Researcher: The target is a YciI family protein from Bacteroidota: MNEFVLIFRSNGDPHANPSSEQIQERMKWMNTVTAQNKLADSGKRLFGSHATLVESGKKVTAVDDLTTHSYVNGYIVVKTATIEEAIELAKTNPILEMGGSIEVRAVIPPVR

The starting nanobody, numbered sequentially along its chain, is: QVQLQESGGGLVQPGGSLRLSCAASGSLSEDSAMGWYRQAPGKQREQVATIFSDGSTIYADSVKGRFTISRDNAKNTVYLQMNSLKPEDTAVYYCNAIQATRDSLFKVSWGQGTQVTVSS

The two are predicted to dock like this:
Amino acid sequence: MNEFVLIFRSNGDPHANPSSEQIQERMKWMNTVTAQNKLADSGKRLFGSHATLVESGKKVTAVDDLTTHSYVNGYIVVKTATIEEAIELAKTNPILEMGGSIEVRAVIPPVR
Amino acid sequence: QVQLQESGGGLVQPGGSLRLSCAASGSLSEDSAMGWYRQAPGKQREQVATIFSDGSTIYADSVKGRFTISRDNAKNTVYLQMNSLKPEDTAVYYCNAIQATRDSLFKVSWGQGTQVTVSS
């Protein structure tokens, strides 16, 4: 089993709370991941606003400029045999029906 | 932290019935899902049943029509009524809860398990 981070991006109002229906759809998806023994880490919720980029030369920039219409709002870690299996799991997430997206990245295994 | 305590396991003959209970202590959110999983020796843990806060349920195919999940939100307790038990139902049964927390998209909590043995 290998670990993959699923990074969730939304394109709605970053200050809006999810509806009860949205929470239930997310719970049902998370139940599916848990039922398949594929949850490695429940992750963290992230604020969708006030993101800050710190660059080379210690330049500090707010990420909420006019050219960015989406924001990262959280991540989880799943465990699957392959990245293809993690991608198939991500395809079933309800955020995709709302115009959001999921970035799937392999976790480098820790050194012994 | 939510702590889950199972009860109601035991030894029963094939065709018999048992009722499992799982009480949550601590704060369990109103949007939580609660459920039952089981693990037989040498097998992976498998979902048995889950009940969501909207009242919808999911059952494993192997238990449909024989097992019924229900929940008492006032007591933060989930129940599994197991009828027409078969030797294949022998396993440790674990309660779980899935909830949203301030710091995580979701928190998954597990009980310690209760043994169910179906044997003639």

Modeller: All structures and outcomes here come from comparing computed predictions, not from measurements.

Researcher: The first trial is Asp31→Leu/Phe52→Asn/Ser104→Arg. On the target, Asp31 touches Ile23 and Gln24, Phe52 lies against Met27, Lys28 and Asn31, and Ser104 hydrogen-bonds to Gly43. Is the variant a stronger binder or a weaker one?

Modeller: Neither; it is predicted to bind about equally, so the starting design remains the incumbent. Leu31 rests against target Ser20, Ile23 and Gln24, and Asn52 hydrogen-bonds to target Asn31. Arg104 adds a backbone bond to target Arg45 but brings its positive charge near target Lys44. Gains and losses may cancel.

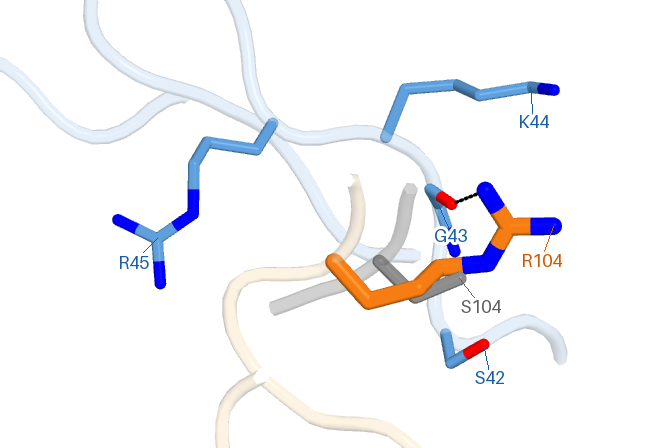
Ser104→Arg beside target Gly43, Lys44 and Arg45, with the old side chain gray, the new one orange and target residues blue. Here and below, any dashes link polar atoms that lie close in one sampled model; the text goes by what most predictions agree on, which may be fewer bonds.

Researcher: In Ser53→Gly/Ser56→Asp/Asp103→Gly, the serines hydrogen-bond to target Gln24 and Lys28 respectively, while Asp103 only grazes a target loop. What is the expected outcome?

Modeller: Probably improved binding, and this becomes the incumbent. Gly53 bonds to target Gln24 through its backbone, Gly103 has no lasting contact, and Asp56 forms a salt bridge with target Lys28. A second carboxylate at that lysine, alongside binder Asp54, plausibly helps, though no mutation is isolated.

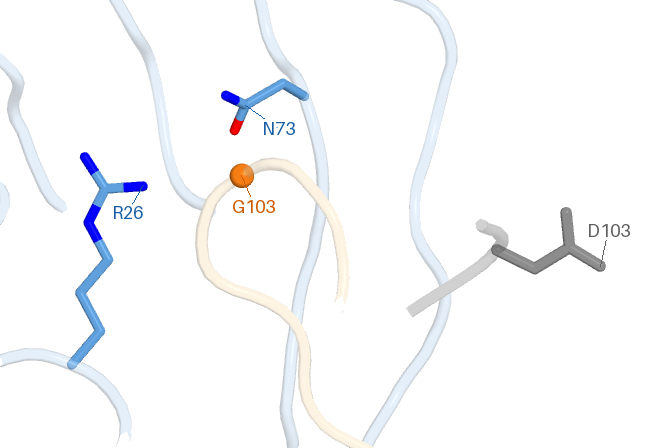
Asp103→Gly near target Arg26 and Asn73, with the old binder laid onto the new pose.

Researcher: Should Ser32→Val/Asp54→Gly/Ser104→Gly go into affinity maturation? Asp54 touches target Gln24 and pairs with Lys28; the serines make little or no contact.

Modeller: No; it seems to undermine predicted binding severely. Val32 and Gly104 gain nothing, and Gly54 gives up the salt bridge, the likeliest cost.

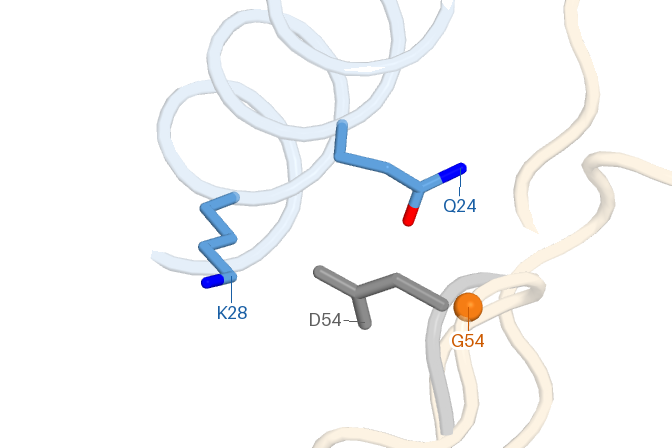
Asp54→Gly beside target Gln24 and Lys28.

Researcher: Does Asp31→Asn/Gly53→Ser/Asp56→Ser make the binder stick better? Asp31 and Gly53 bond to target Gln24 through their backbones, and Asp56 pairs with target Lys28.

Modeller: No, modelled binding gets worse. Asn31 and Ser53 still hydrogen-bond to Gln24, but Ser56 offers Lys28 only a neutral hydrogen bond, suggesting that the charge matters.

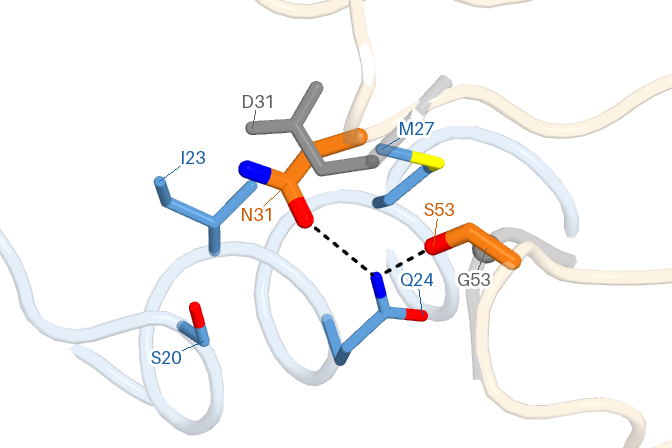
Asp31→Asn/Gly53→Ser near target Ile23 and Gln24.

Researcher: Take Met34→Arg/Leu105→Asn/Phe106→Trp. Met34 has no stable contact, Leu105 leans on target Arg45, and Phe106 sits against target Arg26, Met27 and Met30. Stronger than the incumbent, or weaker?

Modeller: Stronger in the prediction, so all three carry forward. Arg34 stays out of the interface, while Asn105 touches target Lys44 and hydrogen-bonds to the backbone of target Arg45. Trp106 keeps the same partners, and its larger ring may cover the methionines more fully. Either interface change could be responsible.

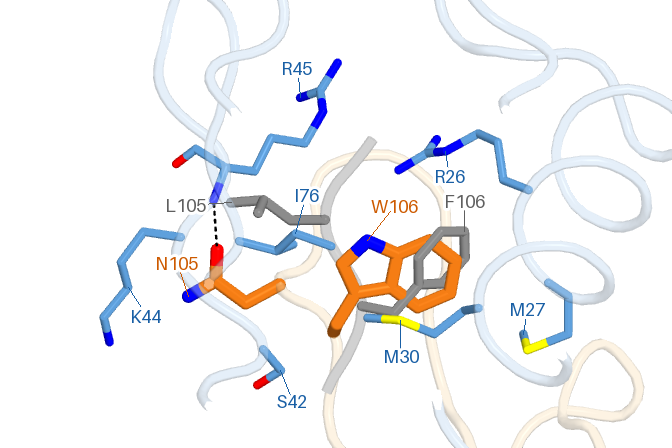
Leu105→Asn/Phe106→Trp among target Arg26, Met27, Met30, Lys44 and Arg45.

Researcher: What should we expect from Asp56→Pro/Ile98→Leu/Gly103→Pro? Asp56 pairs with target Lys28, Ile98 meets target Met27, Met30, Asn31 and Thr34, and Gly103 brushes target Arg45.

Modeller: Binding is expected to fall sharply. Pro56 loses the salt bridge and Leu98 no longer reaches Thr34. The prolines may also constrain their loops unfavorably.

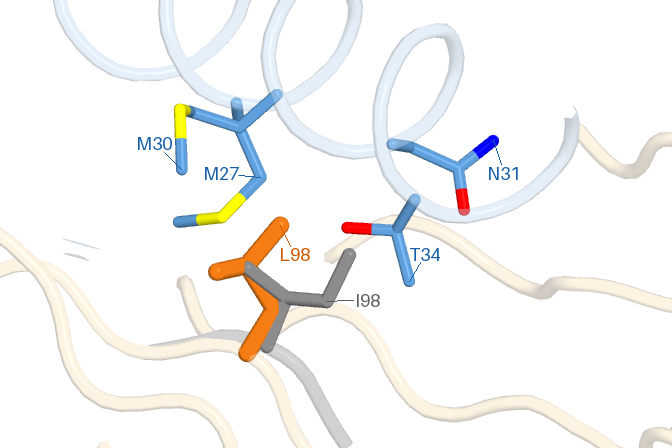
Ile98→Leu against target Met27, Met30, Asn31 and Thr34.

Researcher: Is Ile58→Asp/Ile98→Phe/Gly103→Asp worth taking forward? Ile98 sits on that same helical patch, while Ile58 and Gly103 scarcely reach the target.

Modeller: No; computed binding is far weaker. Phe98 keeps the target methionines but loses Asn31 and Thr34, and neither aspartate finds a partner. The ring may fit poorly where a compact, branched side chain sat.

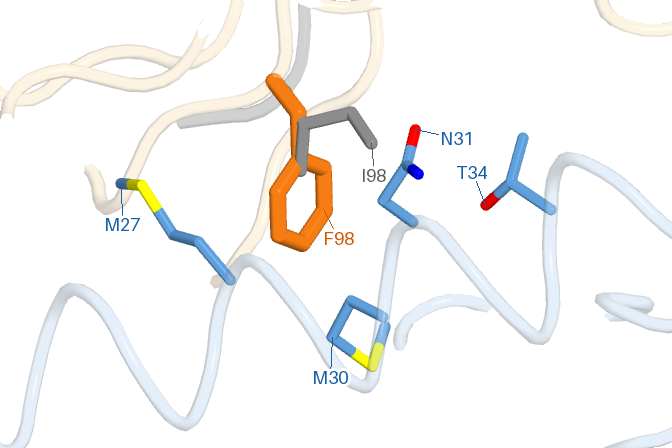
Ile98→Phe against target Met27, Met30, Asn31 and Thr34.

Researcher: Does Ala100→Leu/Val108→Ile improve the grip? Ala100 just grazes target Met27, and Val108 target Thr34 and Leu39.

Modeller: Yes, predicted binding improves, making this the incumbent. Leu100 still hardly touches, but Ile108 settles against target Met30 and Leu39. Binder Trp106 also reaches target Ile76 while losing a backbone bond to Ser42. Fuller hydrophobic packing is the likely benefit.

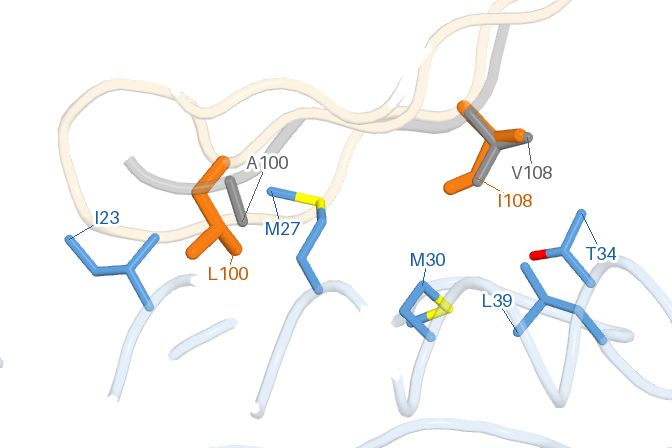
Ala100→Leu/Val108→Ile near target Met27, Met30, Thr34 and Leu39.

Researcher: Phe52→Glu/Asp56→Gln/Trp106→Tyr changes the ring on target Met27, Lys28 and Asn31, a salt bridge to Lys28, and the ring on target Arg26, Met27, Met30 and Ile76. Stronger or weaker?

Modeller: Far weaker by prediction, with no reliable placement of the binder, so new contacts cannot be read. Disturbing both aromatic contacts and a charge pair together may remove too much support.

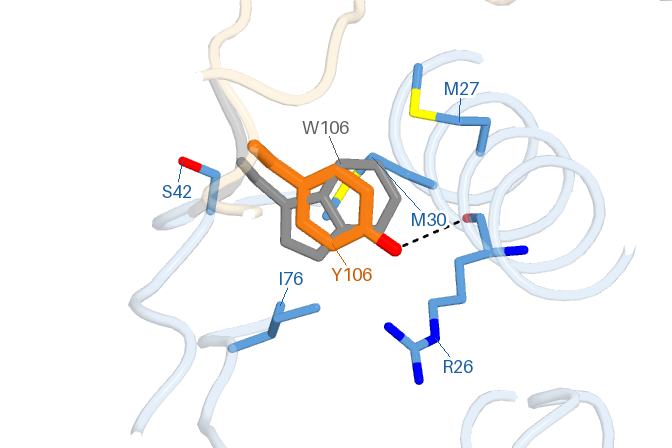
Trp106→Tyr with target Arg26, Met27, Met30 and Ile76.

Researcher: What is the likely result of Asp31→Glu/Gln99→Asp? Asp31 contacts target Ile23 and Gln24; Gln99 skims target Met27.

Modeller: Predicted binding is essentially unchanged, and the incumbent stays. Glu31 adds hydrogen bonds to target Ser20 and Gln24, while Asp99 remains peripheral. Packing elsewhere on target Ile76 and Leu39 is lost, perhaps offsetting the gains.

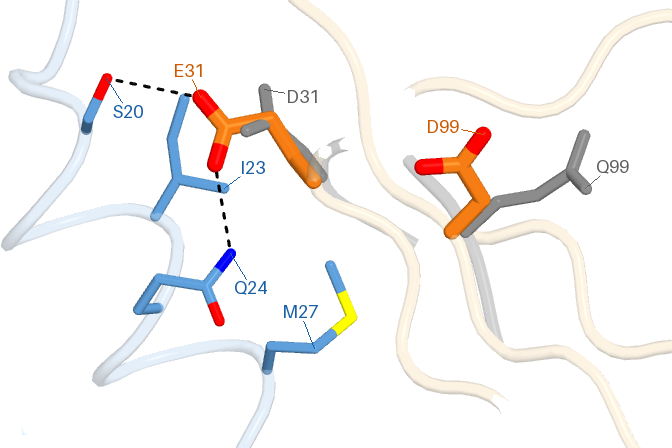
Asp31→Glu/Gln99→Asp near target Ser20, Ile23, Gln24 and Met27.

Researcher: Should maturation include Phe52→Asp/Trp106→Gln? Both rings lie against the target helix around Met27.

Modeller: No; modelled binding suffers greatly, and no dependable pose emerges. Smaller polar side chains presumably cannot replace the broad nonpolar faces of both rings.

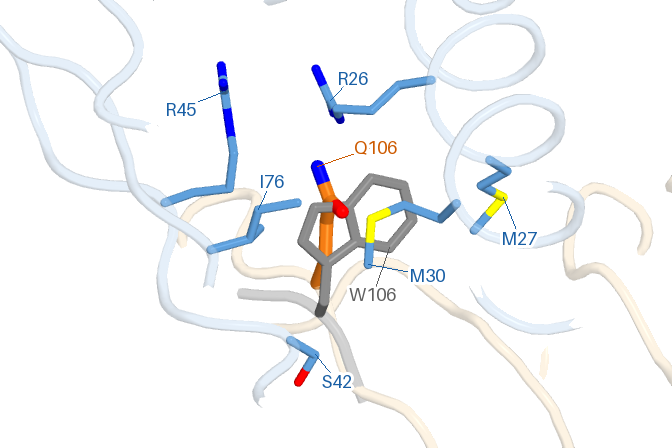
Trp106→Gln with target Arg26, Met27, Met30 and Ile76.

Researcher: Does Asp31→Gly/Ser32→Glu/Asp56→Asn stick better? The old residues respectively touch target Ile23 and Gln24, graze Met27, and pair with Lys28.

Modeller: No, it is predicted to bind worse. All three new residues make only glancing contact, and binder Gly53 loses its bond to target Gln24. Asparagine resembles aspartate without the charge, so the missing salt bridge is again a suspect, along with the looser hold on Gln24.

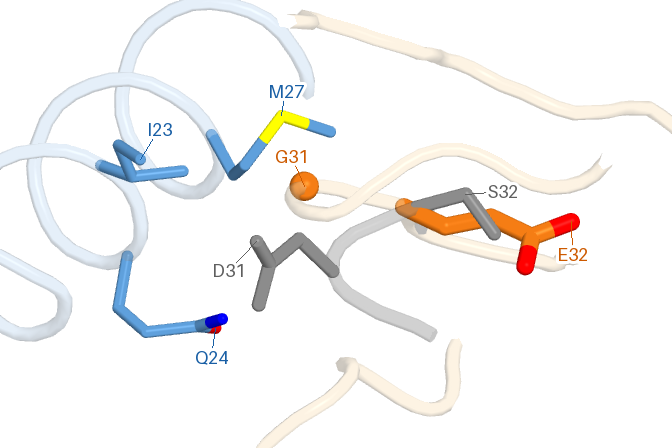
Asp31→Gly/Ser32→Glu near target Ile23, Gln24 and Met27.

Researcher: With Gly53→Thr/Asp56→Gln, the contacts at stake are a backbone bond to target Gln24 and the salt bridge to target Lys28. Is it a stronger or weaker binder?

Modeller: A weaker one, as computed. Thr53 and Gln56 hydrogen-bond to those same partners, but a neutral amide probably substitutes poorly for the carboxylate. Packing on target Ile76 and Leu39 also drops away.

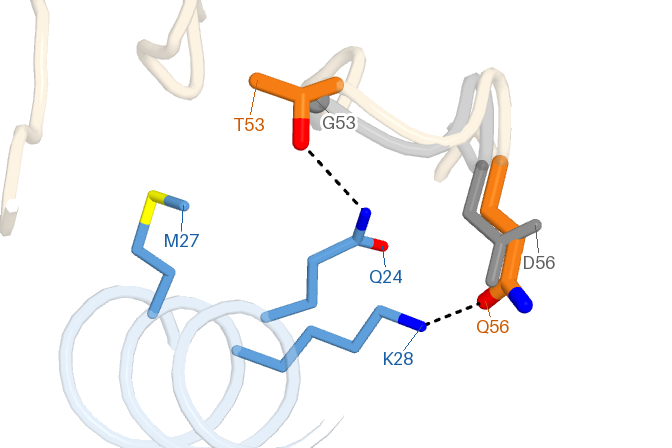
Gly53→Thr/Asp56→Gln beside target Gln24, Met27 and Lys28.

Researcher: What is expected of Asp31→Phe/Ala33→Ser/Trp106→Phe? Asp31 meets target Ile23 and Gln24, Ala33 rests on target Met27, and Trp106 spans target Arg26, Met27, Met30 and Ile76.

Modeller: Much diminished binding is predicted. Phe31 makes packing contacts but loses the backbone bond to Gln24, Ser33 scarcely touches Met27, and Phe106 misses Ile76. Binder Phe52 and Ile108 each lose a methionine contact too, suggesting widespread loosening.

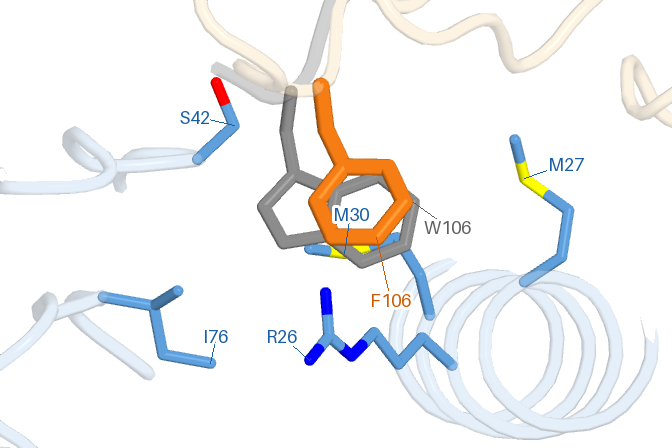
Trp106→Phe among target Arg26, Met27, Met30 and Ile76.

Researcher: Should Ala33→Gly/Asp54→Asn/Ile98→Pro go forward? Ala33 touches target Met27, Asp54 pairs with target Lys28, and Ile98 covers target Met27, Met30 and Asn31.

Modeller: No; predicted binding is far poorer, and the pose is too uncertain to assign contacts. Lost charge, lost packing or a backbone distorted by proline could each contribute.

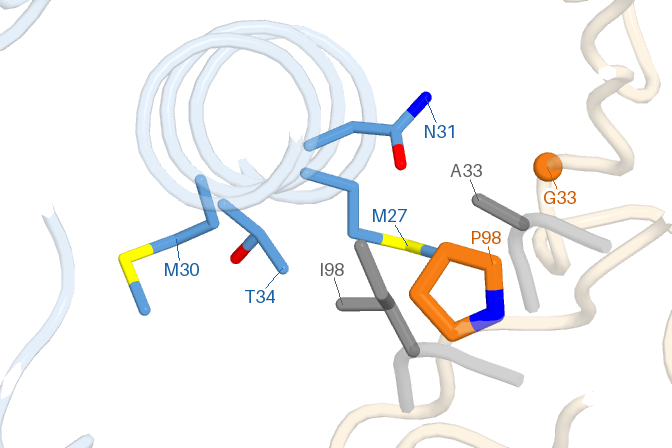
Ala33→Gly/Ile98→Pro with target Met27, Met30, Asn31 and Thr34.

Researcher: Does Asp31→Glu/Ala33→Ser tighten binding? The original pair contacts target Ile23, Gln24 and Met27.

Modeller: No, modelled binding stays roughly where it was, and the incumbent is kept. Glu31 retains its contacts and adds a hydrogen bond to target Ser20, while Ser33 eases off Met27. Since serine is tolerated here, the phenylalanines look likelier to explain the drop with Asp31→Phe/Ala33→Ser/Trp106→Phe.

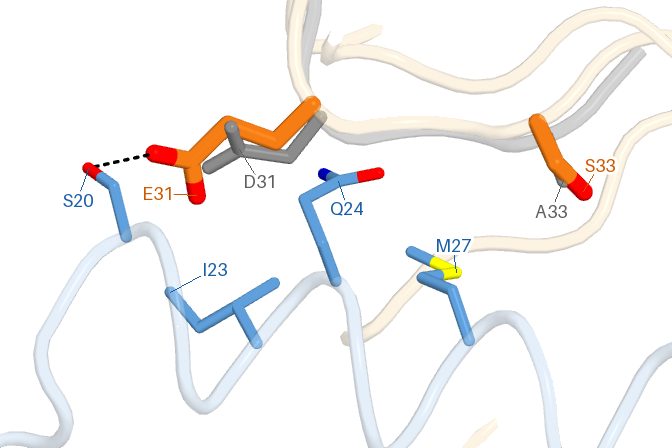
Asp31→Glu/Ala33→Ser near target Ser20, Ile23, Gln24 and Met27.

Researcher: Consider Asp56→Ser/Trp106→Phe/Ile108→Trp. Asp56 pairs with target Lys28, Trp106 stretches from the target helix to Ile76, and Ile108 meets target Met30 and Leu39. Stronger or weaker?

Modeller: Much weaker in the prediction. Trp108 adds contacts with target Thr34 and Ser42, but the salt bridge and Ile76 contact disappear, and binder Ile98 leaves target Met30. The added bulk apparently cannot compensate and may displace its neighbors.

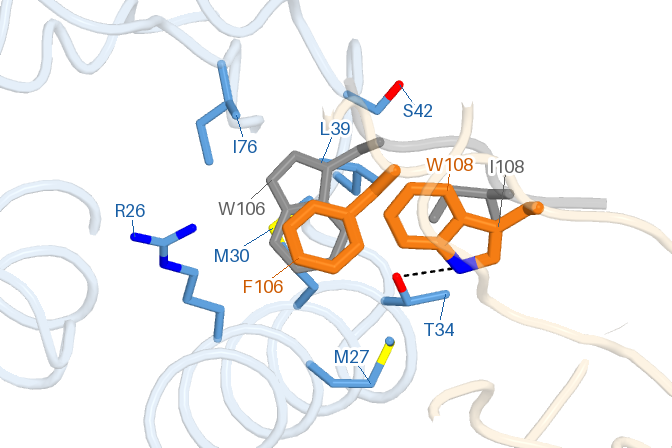
Trp106→Phe/Ile108→Trp among target Met30, Thr34, Leu39, Ser42 and Ile76.

Researcher: Which design is best overall?

Modeller: The one carrying Met34→Arg/Ser53→Gly/Ser56→Asp/Ala100→Leu/Asp103→Gly/Leu105→Asn/Phe106→Trp/Val108→Ile. It is predicted to bind far better than the start, with a confidently modelled interface: QVQLQESGGGLVQPGGSLRLSCAASGSLSEDSARGWYRQAPGKQREQVATIFGDGDTIYADSVKGRFTISRDNAKNTVYLQMNSLKPEDTAVYYCNAIQLTRGSNWKISWGQGTQVTVSS

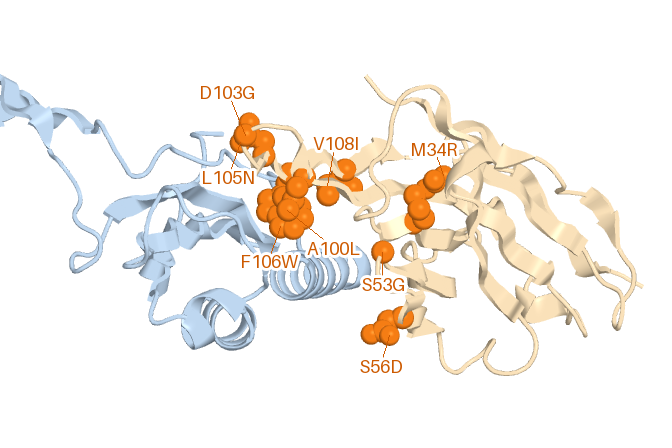
The whole final complex, with the target pale blue, the binder pale orange and side chains that differ from the start as orange spheres.

Researcher: What does this target want from a binder?

Modeller: The predictions favor well-fitted hydrophobic cover around target Met27 and Met30: tryptophan at binder position 106, isoleucines at 98 and 108, and Phe52, although asparagine there is tolerated in one combination. They also favor aspartates at 54 and 56 facing target Lys28. Hydrogen bonds surround this core, from the backbones of binder Asp31 and Gly53 to target Gln24, from binder Gln47 and Thr50 to target Asn31, and from binder Asn105 to the backbone of target Arg45.

They disfavor neutralizing the aspartate at 54 or 56, shrinking Trp106, replacing Ile98, or making positions 52 and 106 both polar. Extra contacts at binder position 31 bring no evident gain. Because every trial combines mutations, each of these preferences remains an inference.